Substitutions in a minibinder against a DUF4325 domain-containing protein

The binder covers a surface of helices and loops on a DUF4325 domain-containing protein from Caulobacteraceae. A hydrophobic patch forms its core, with acidic residues at one edge and tyrosine-bearing loops to the side.

Target sequence: MALDAQTTIQLARDYSAYPAGRYPEDGPYNGQKFRDRYLMPALKRAERVVVDIDGIATLPSSFWEEVWGGLVRKAKLSETTIRERFQVTTTDEDLTNFVNIAWKFVSEEQGRQEKAA

Starting binder, 80 residues: SPNSPESRALREEFRAIERRLARKYLERQARAGVTSASEQERRAVAHMATFMSREQFLEGFGGNEEALERFLAVMGVTLN

Co-folded model of the target and the binder:
Amino acid sequence: MALDAQTTIQLARDYSAYPAGRYPEDGPYNGQKFRDRYLMPALKRAERVVVDIDGIATLPSSFWEEVWGGLVRKAKLSETTIRERFQVTTTDEDLTNFVNIAWKFVSEEQGRQEKAA
Amino acid sequence: SPNSPESRALREEFRAIERRLARKYLERQARAGVTSASEQERRAVAHMATFMSREQFLEGFGGNEEALERFLAVMGVTLN
């Protein structure tokens, strides 16, 4: 059946305003859980999964890298697919560079995977 | 690699953004006058202390040292 055109995940409200760490041993609001239990199921429901980061209080680099780099490394998605199917958005000019850095994490991991192949 | 010049530059770029975000968070907390905190909040403030100085925390509180000390006590955080 056809997917919805879009779904939006509000990181702060739907998950945590204080996400941290990579794995369950790092805490309950870690990057692995967000990726595997929020992002990946959303891909099954919608053509475009929007992650809205308004309202976050913190955004540690380990969390952010595990989410976006982890889509390549663990979920085995290509950078092309990730850029087609995901969007990160914010209305706060101070947060816009987190969007750019998410894509840098994807590109870096894509490059690492290509070298390892 | 995690130690390459590119990786270090990306981490520093990320850290600069984290500092701006932390500043906004601290300014909101100073206005609210927080008297209690969740475990997540305490851990978040402890994390901020790993990359922000006492002076940067104080800037978020508008230079109000008493308000900053009350906040740190609520969060269970010590600044160096």

The binder's first helix lies across target L95, F98, I101 and F105 and reaches the acidic D92 and D94. Its second helix meets target S16, Y18 and Y29. Every structure here is predicted, and every verdict on binding is computed from those structures rather than measured. Each mutant is made from, and compared with, the best design so far, called the incumbent. Substitutions are always in the binder.

1. I17->L changes a first-helix residue lying against target N97 and F98, and E41->H replaces a second-helix glutamate hydrogen-bonded to target Y18. Were the binder to take on both, predicted binding would stay about the same, so neither is kept. Leucine has the same neighbours, and histidine still touches target Y18 without the hydrogen bond, suggesting that this bond is dispensable.

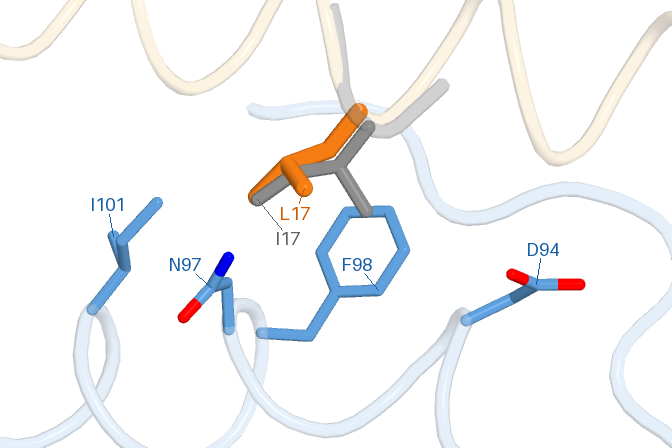
I17->L, with the old side chain in gray, the new one in orange, and target D94, N97, F98 and I101 in blue. Each close-up shows one of several predicted models, with close polar atoms joined by dashes; the text goes by what most predictions agree on, which may be fewer bonds.

2. E6->S shortens a first-helix residue that has no lasting contact with the target. The sequence containing it is predicted to bind about as tightly, and the incumbent stays. Serine only grazes target E108, probably too lightly to matter.

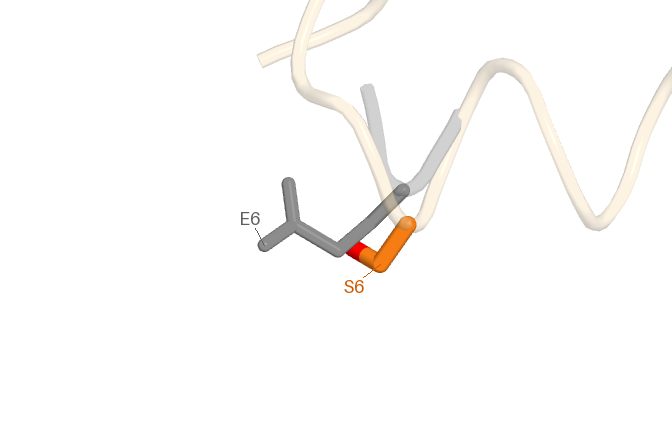
E6->S, with no target residue near enough to draw.

3. I17->F, R28->K and E41->K alter residues that respectively touch target N97 and F98, brush A57, and hydrogen-bond to Y18. Modelling suggests that together they loosen binding greatly, and they are dropped. The mutant cannot be placed reliably on the target, so no contacts are available to explain the loss.

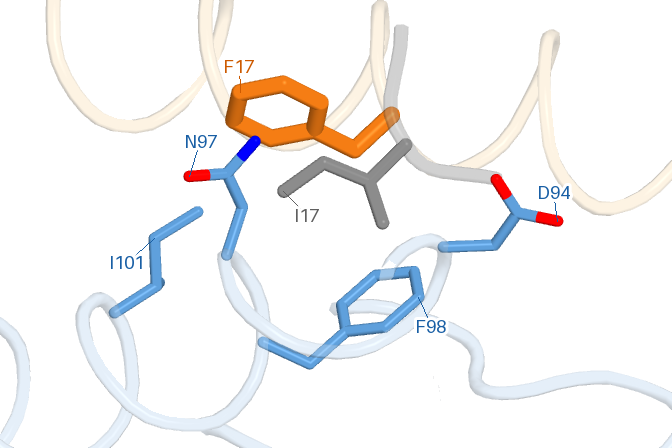
I17->F beside target D94, N97, F98 and I101.

4. L21->T replaces a first-helix leucine nestled among target I56, A57, T58, L95 and F98, while Y25->L replaces a ring touching target Y18 and A57. Adopting both would bring a large predicted loss of binding, so the incumbent stands. Threonine reaches only target F98, and the new leucine only A57. The smaller side chains probably leave hydrophobic surface uncovered.

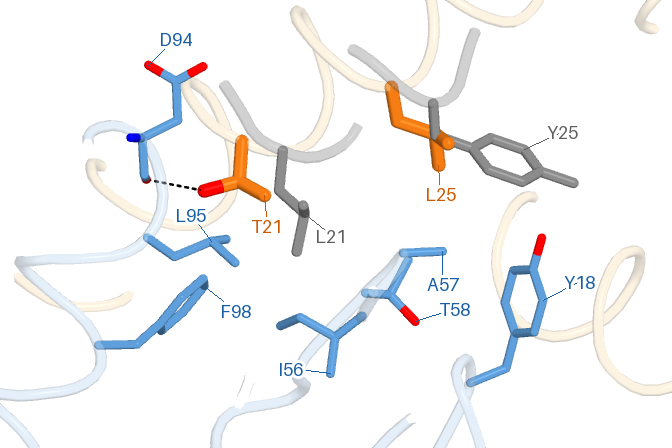
L21->T and Y25->L among target Y18, I56, A57, T58, L95 and F98.

5. F14->L, I17->N and R20->V all fall in the first helix. The phenylalanine spans target L59, P60, S61, W64, F98, I101 and F105, the isoleucine meets N97 and F98, and the arginine skims D94 and N97. This sequence is predicted to bind more tightly and becomes the incumbent. Leucine retains target S61, I101 and F105, asparagine adds a hydrogen bond to N97, and valine rests against D94. Pairing the two amides may help, though no substitution is tested alone.

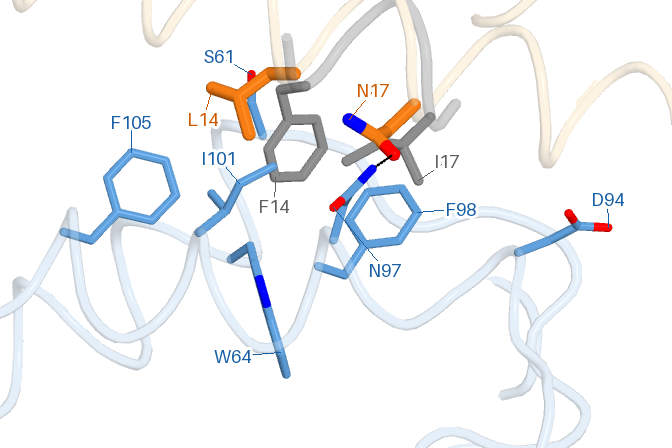
F14->L and I17->N with target S61, W64, N97, F98, I101 and F105.

6. Q40->S shortens a second-helix glutamine that hydrogen-bonds to target S16 and leans on Y18 and Y29. The modelled complex suggests essentially unchanged binding, and glutamine stays. Serine touches only target Y18, so a small polar residue apparently suffices even without the hydrogen bond.

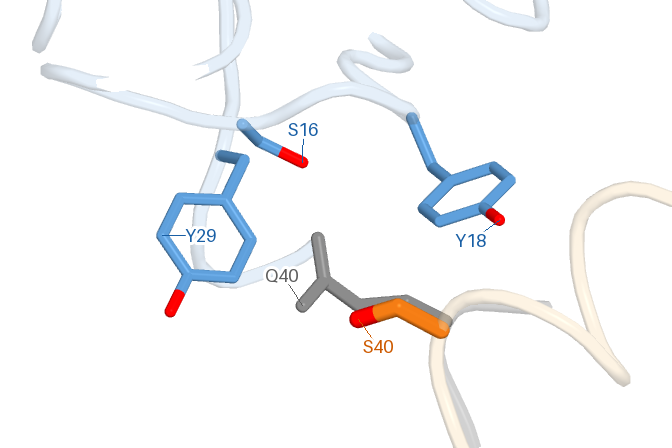
Q40->S near target S16, Y18 and Y29.

7. Y25->V removes the ring beside target Y18 and A57, and H47->A removes a second-helix ring resting on target P60. Were the binder to accept both, its predicted binding would weaken, so they are set aside. Valine keeps only target A57, and alanine makes no stable contact. Either lost ring could account for the decline.

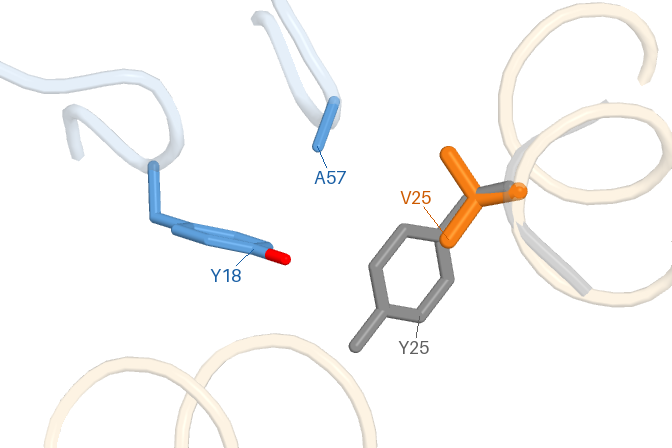
Y25->V beside target Y18 and A57.

8. N17->W replaces the hydrogen-bond partner of target N97, Y25->K the ring against target Y18 and A57, and R43->N an arginine grazing target G27. The resulting sequence is predicted to bind far more loosely and is discarded. Tryptophan touches target N97 and F98 without the hydrogen bond, lysine hydrogen-bonds to Y18 and keeps A57, and asparagine sits free. Binder V20 also leaves target D94. Bulk at position 17 and the missing tyrosine ring are both plausible causes.

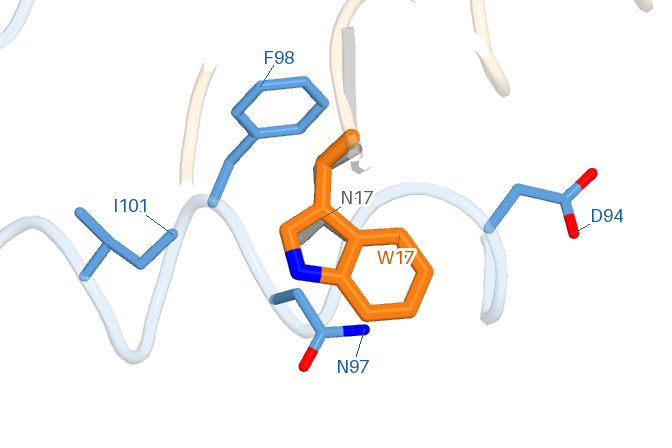
N17->W facing target D94, N97, F98 and I101.

9. L21->Y puts an aromatic ring where leucine sits among target I56, A57, T58, L95 and F98. The model suggests much looser binding than the incumbent's, so leucine remains. Tyrosine keeps most neighbours and hydrogen-bonds to the target I56 backbone, while binder E18 gains hydrogen bonds to target S61. However, binder K24 loses its salt bridge to target D92, and binder V20 parts from target D94. The ring may shift the helix at a cost that new hydrogen bonds cannot repay.

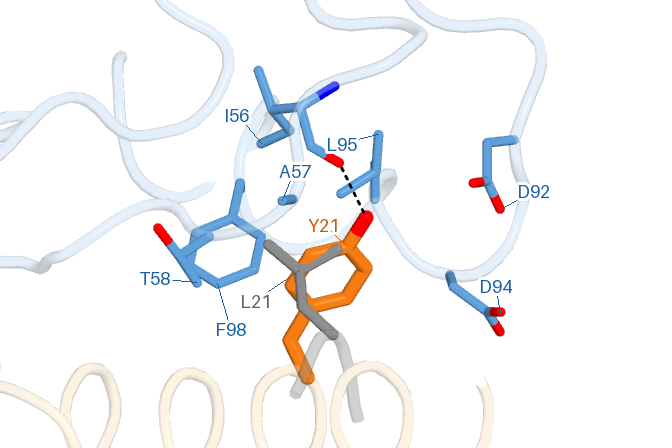
L21->Y among target I56, A57, T58, D92, D94, L95 and F98.

10. N3->D changes a loop residue with no lasting target contact, and Q40->E charges the side chain that meets target S16, Y18 and Y29. Taking on both would improve predicted binding, and this mutant becomes the incumbent. Aspartate stays free, and glutamate keeps glutamine's contacts. Binder P2 and R11 now reach target R73 and F105 respectively, while binder L21 and Y25 leave target A57. Added negative charge or a small repositioning may help, but the contacts do not settle the cause.

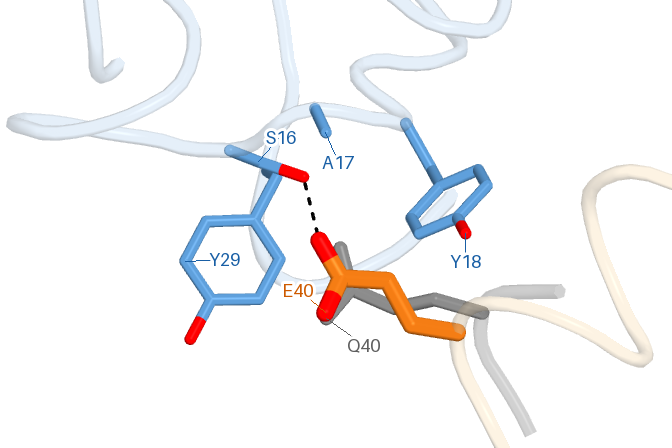
Q40->E with target S16, A17, Y18 and Y29.

11. L10->V shortens a first-helix leucine touching target I101, K104, F105 and E108. The sequence containing it is predicted to bind more loosely and is not kept. Valine holds only target I101 and F105. Its shorter reach probably costs more than is recovered elsewhere, including a hydrogen bond from binder S7 to target R112.

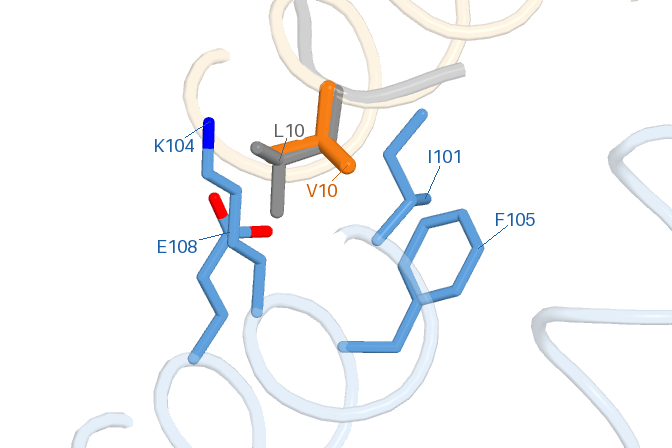
L10->V beside target I101, K104, F105 and E108.

12. E40->Y replaces the glutamate that hydrogen-bonds to target S16 and lies against Y18 and Y29. The modelled complex points to greatly loosened binding, and the incumbent holds. Tyrosine adds target P28 but gives up the hydrogen bond, and binder P2 loses target R22 and R73. Since serine does without that bond, the ring's bulk, perhaps with the lost charge, is the likelier problem.

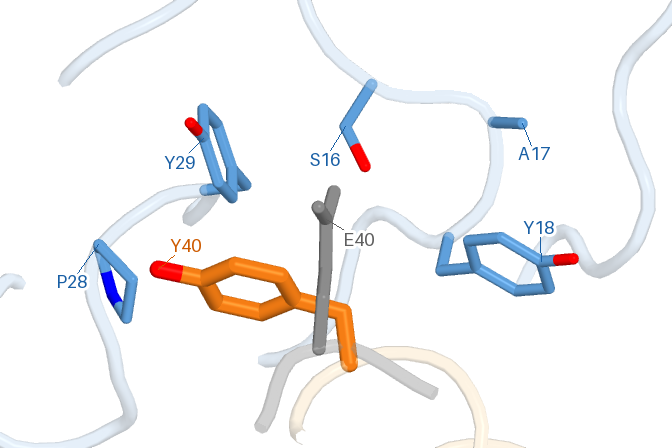
E40->Y near target S16, Y18, P28 and Y29.

13. P2->N replaces a loop proline resting on target R22 and R73, and R43->E reverses the charge of a residue now touching target P28. Were the binder to carry both, a loss of binding would be expected, so neither goes forward. Both positions disengage, which apparently outweighs new hydrogen bonds between binder S7 and target E108.

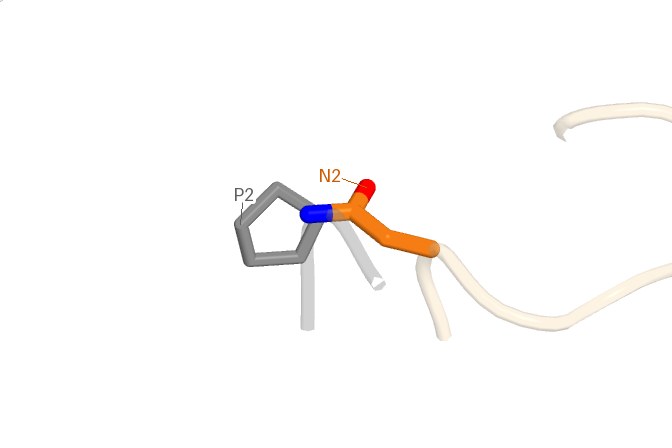
P2->N, with the old binder laid onto the new pose and no target residue near enough to draw.

14. K24->R exchanges the first-helix lysine that forms salt bridges with target D92 and D94. This sequence is predicted to bind more tightly and becomes the incumbent. Arginine keeps the bridges and also lies against target D94. Its broad, flat guanidinium group probably suits the neighbouring carboxylates better than lysine's compact amine.

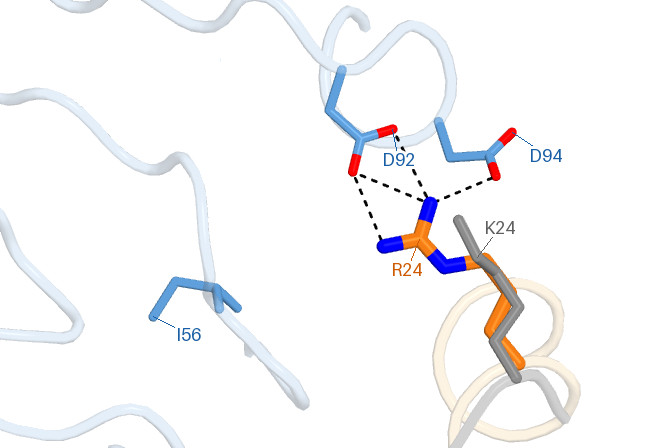
K24->R with target I56, D92 and D94.

15. R11->N replaces an arginine touching target S61 and F105 near the similarly charged R22. It comes with V20->I, beside target D94, and E40->V, at target S16, Y18 and Y29. The model suggests that the combination loosens binding, and it is dropped. Asparagine disengages, isoleucine merely brushes target D94, and valine keeps the tyrosines but cannot hydrogen-bond to S16. Lost packing and lost polarity may both contribute.

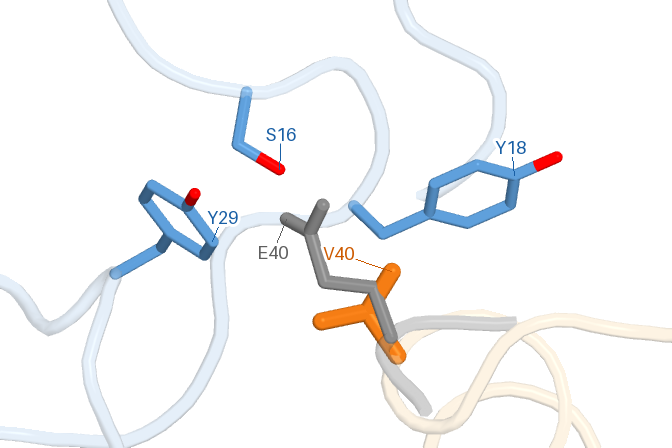
E40->V beside target S16, Y18 and Y29.

16. L10->M puts an unbranched side chain where leucine meets target I101, K104, F105 and E108. Adopting it would reduce predicted binding, so leucine stays. Methionine misses target I101, and binder P2 loses target R22 and R73, although binder E13 gains a salt bridge to target K104. Taken with the valine result, this suggests that both leucine's length and its shape matter.

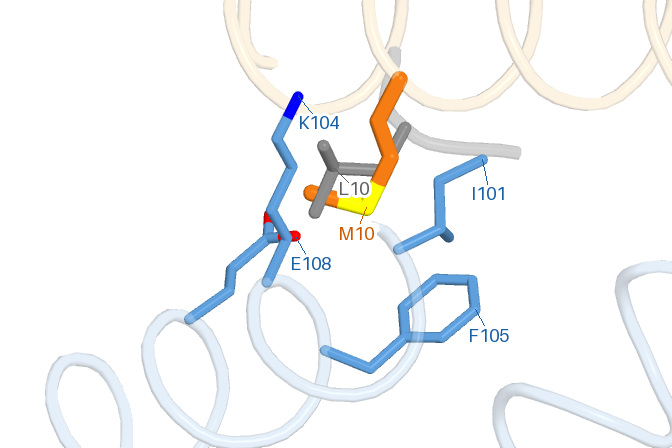
L10->M facing target I101, K104, F105 and E108.

17. R8->Q changes a residue without stable target contact, L14->Y replaces the leucine on target S61, F98, I101 and F105, and E40->Q neutralises the partner of target S16. The sequence containing them is predicted to bind about as tightly, leaving the incumbent in place. Tyrosine adds target L59, P60 and W64 and hydrogen-bonds to the L59 backbone. Binder Q40 keeps glutamate's contacts, and binder Q8 stays free. The substitutions may each be neutral, or their effects may cancel.

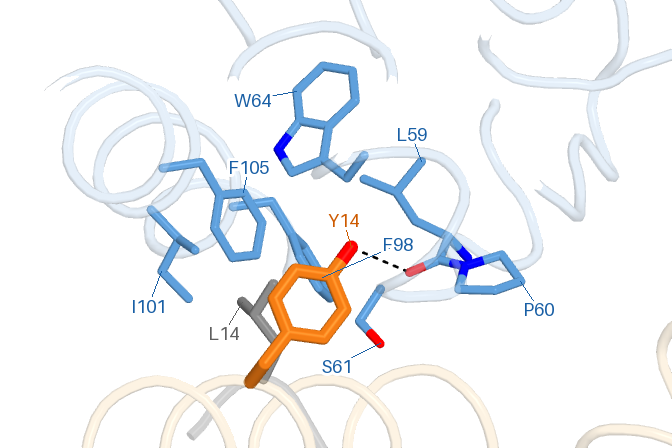
L14->Y among target L59, P60, S61, W64, F98, I101 and F105.

18. P2->G removes the proline on target R22 and R73, E6->K reverses a negative charge now lying against target E108, and N17->Y replaces the hydrogen-bond partner of target N97. The modelled complex suggests looser binding, and the incumbent stands. Glycine and lysine make no lasting contact, so no salt bridge to target E108 appears. Tyrosine touches target N97, F98 and I101 without the hydrogen bond, and binder R11 loses its contacts. A released N-terminal segment or bulk at position 17 could be responsible.

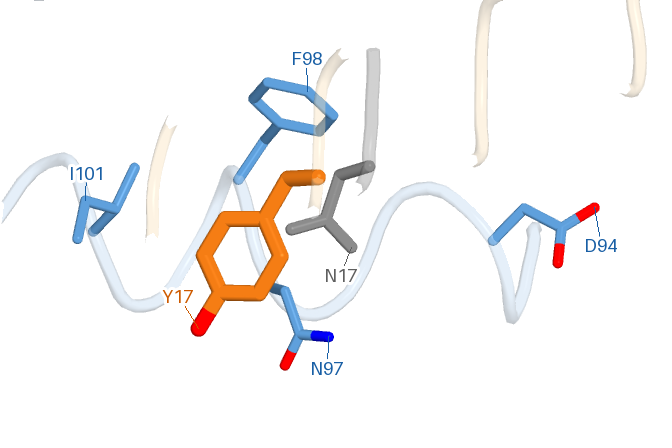
N17->Y beside target D94, N97, F98 and I101.

The best design overall is mutant 14, which carries N3->D, F14->L, I17->N, R20->V, K24->R and Q40->E. It is predicted to bind far better than the starting design, and its interface is modelled with confidence.

Final sequence: SPDSPESRALREELRANERVLARRYLERQARAGVTSASEEERRAVAHMATFMSREQFLEGFGGNEEALERFLAVMGVTLN

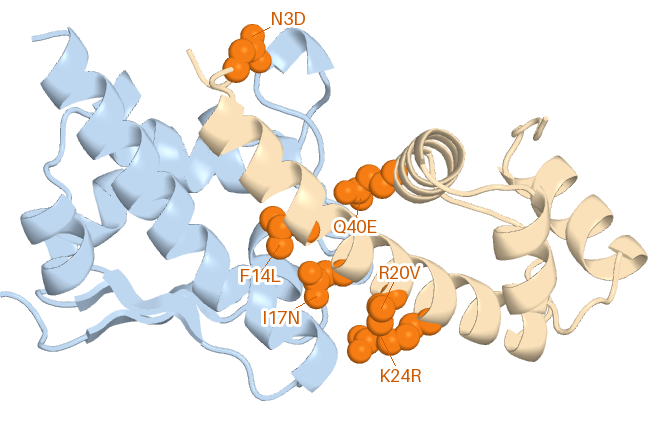
The final complex, with the target in pale blue, the binder in pale orange, and side chains that differ from the start as orange spheres.

The predictions favor a first helix that lays well-fitted hydrophobic side chains along the target's central patch. Leucine is preferred at binder position 10, against target I101 and F105, and at position 21, against target L95 and F98. Position 14 seems more permissive, accommodating leucine or an aromatic ring. At position 24, arginine is favored over lysine for pairing with target D92 and D94.

On the second helix, position 40 favors a polar side chain facing target S16, Y18 and Y29, with glutamate in the best design and glutamine or serine tolerated. Evidence from combined substitutions, which is less certain, supports binder N17 opposite target N97, binder Y25 against target Y18, binder H47 on target P60, and binder P2 beside target R22 and R73.

The predictions argue against valine or methionine at position 10, tyrosine at 21 or 40, and probably aromatic rings at 17 or smaller residues at 21 and 25. On this surface they favor side chains that fit their sites while leaving neighbouring contacts intact.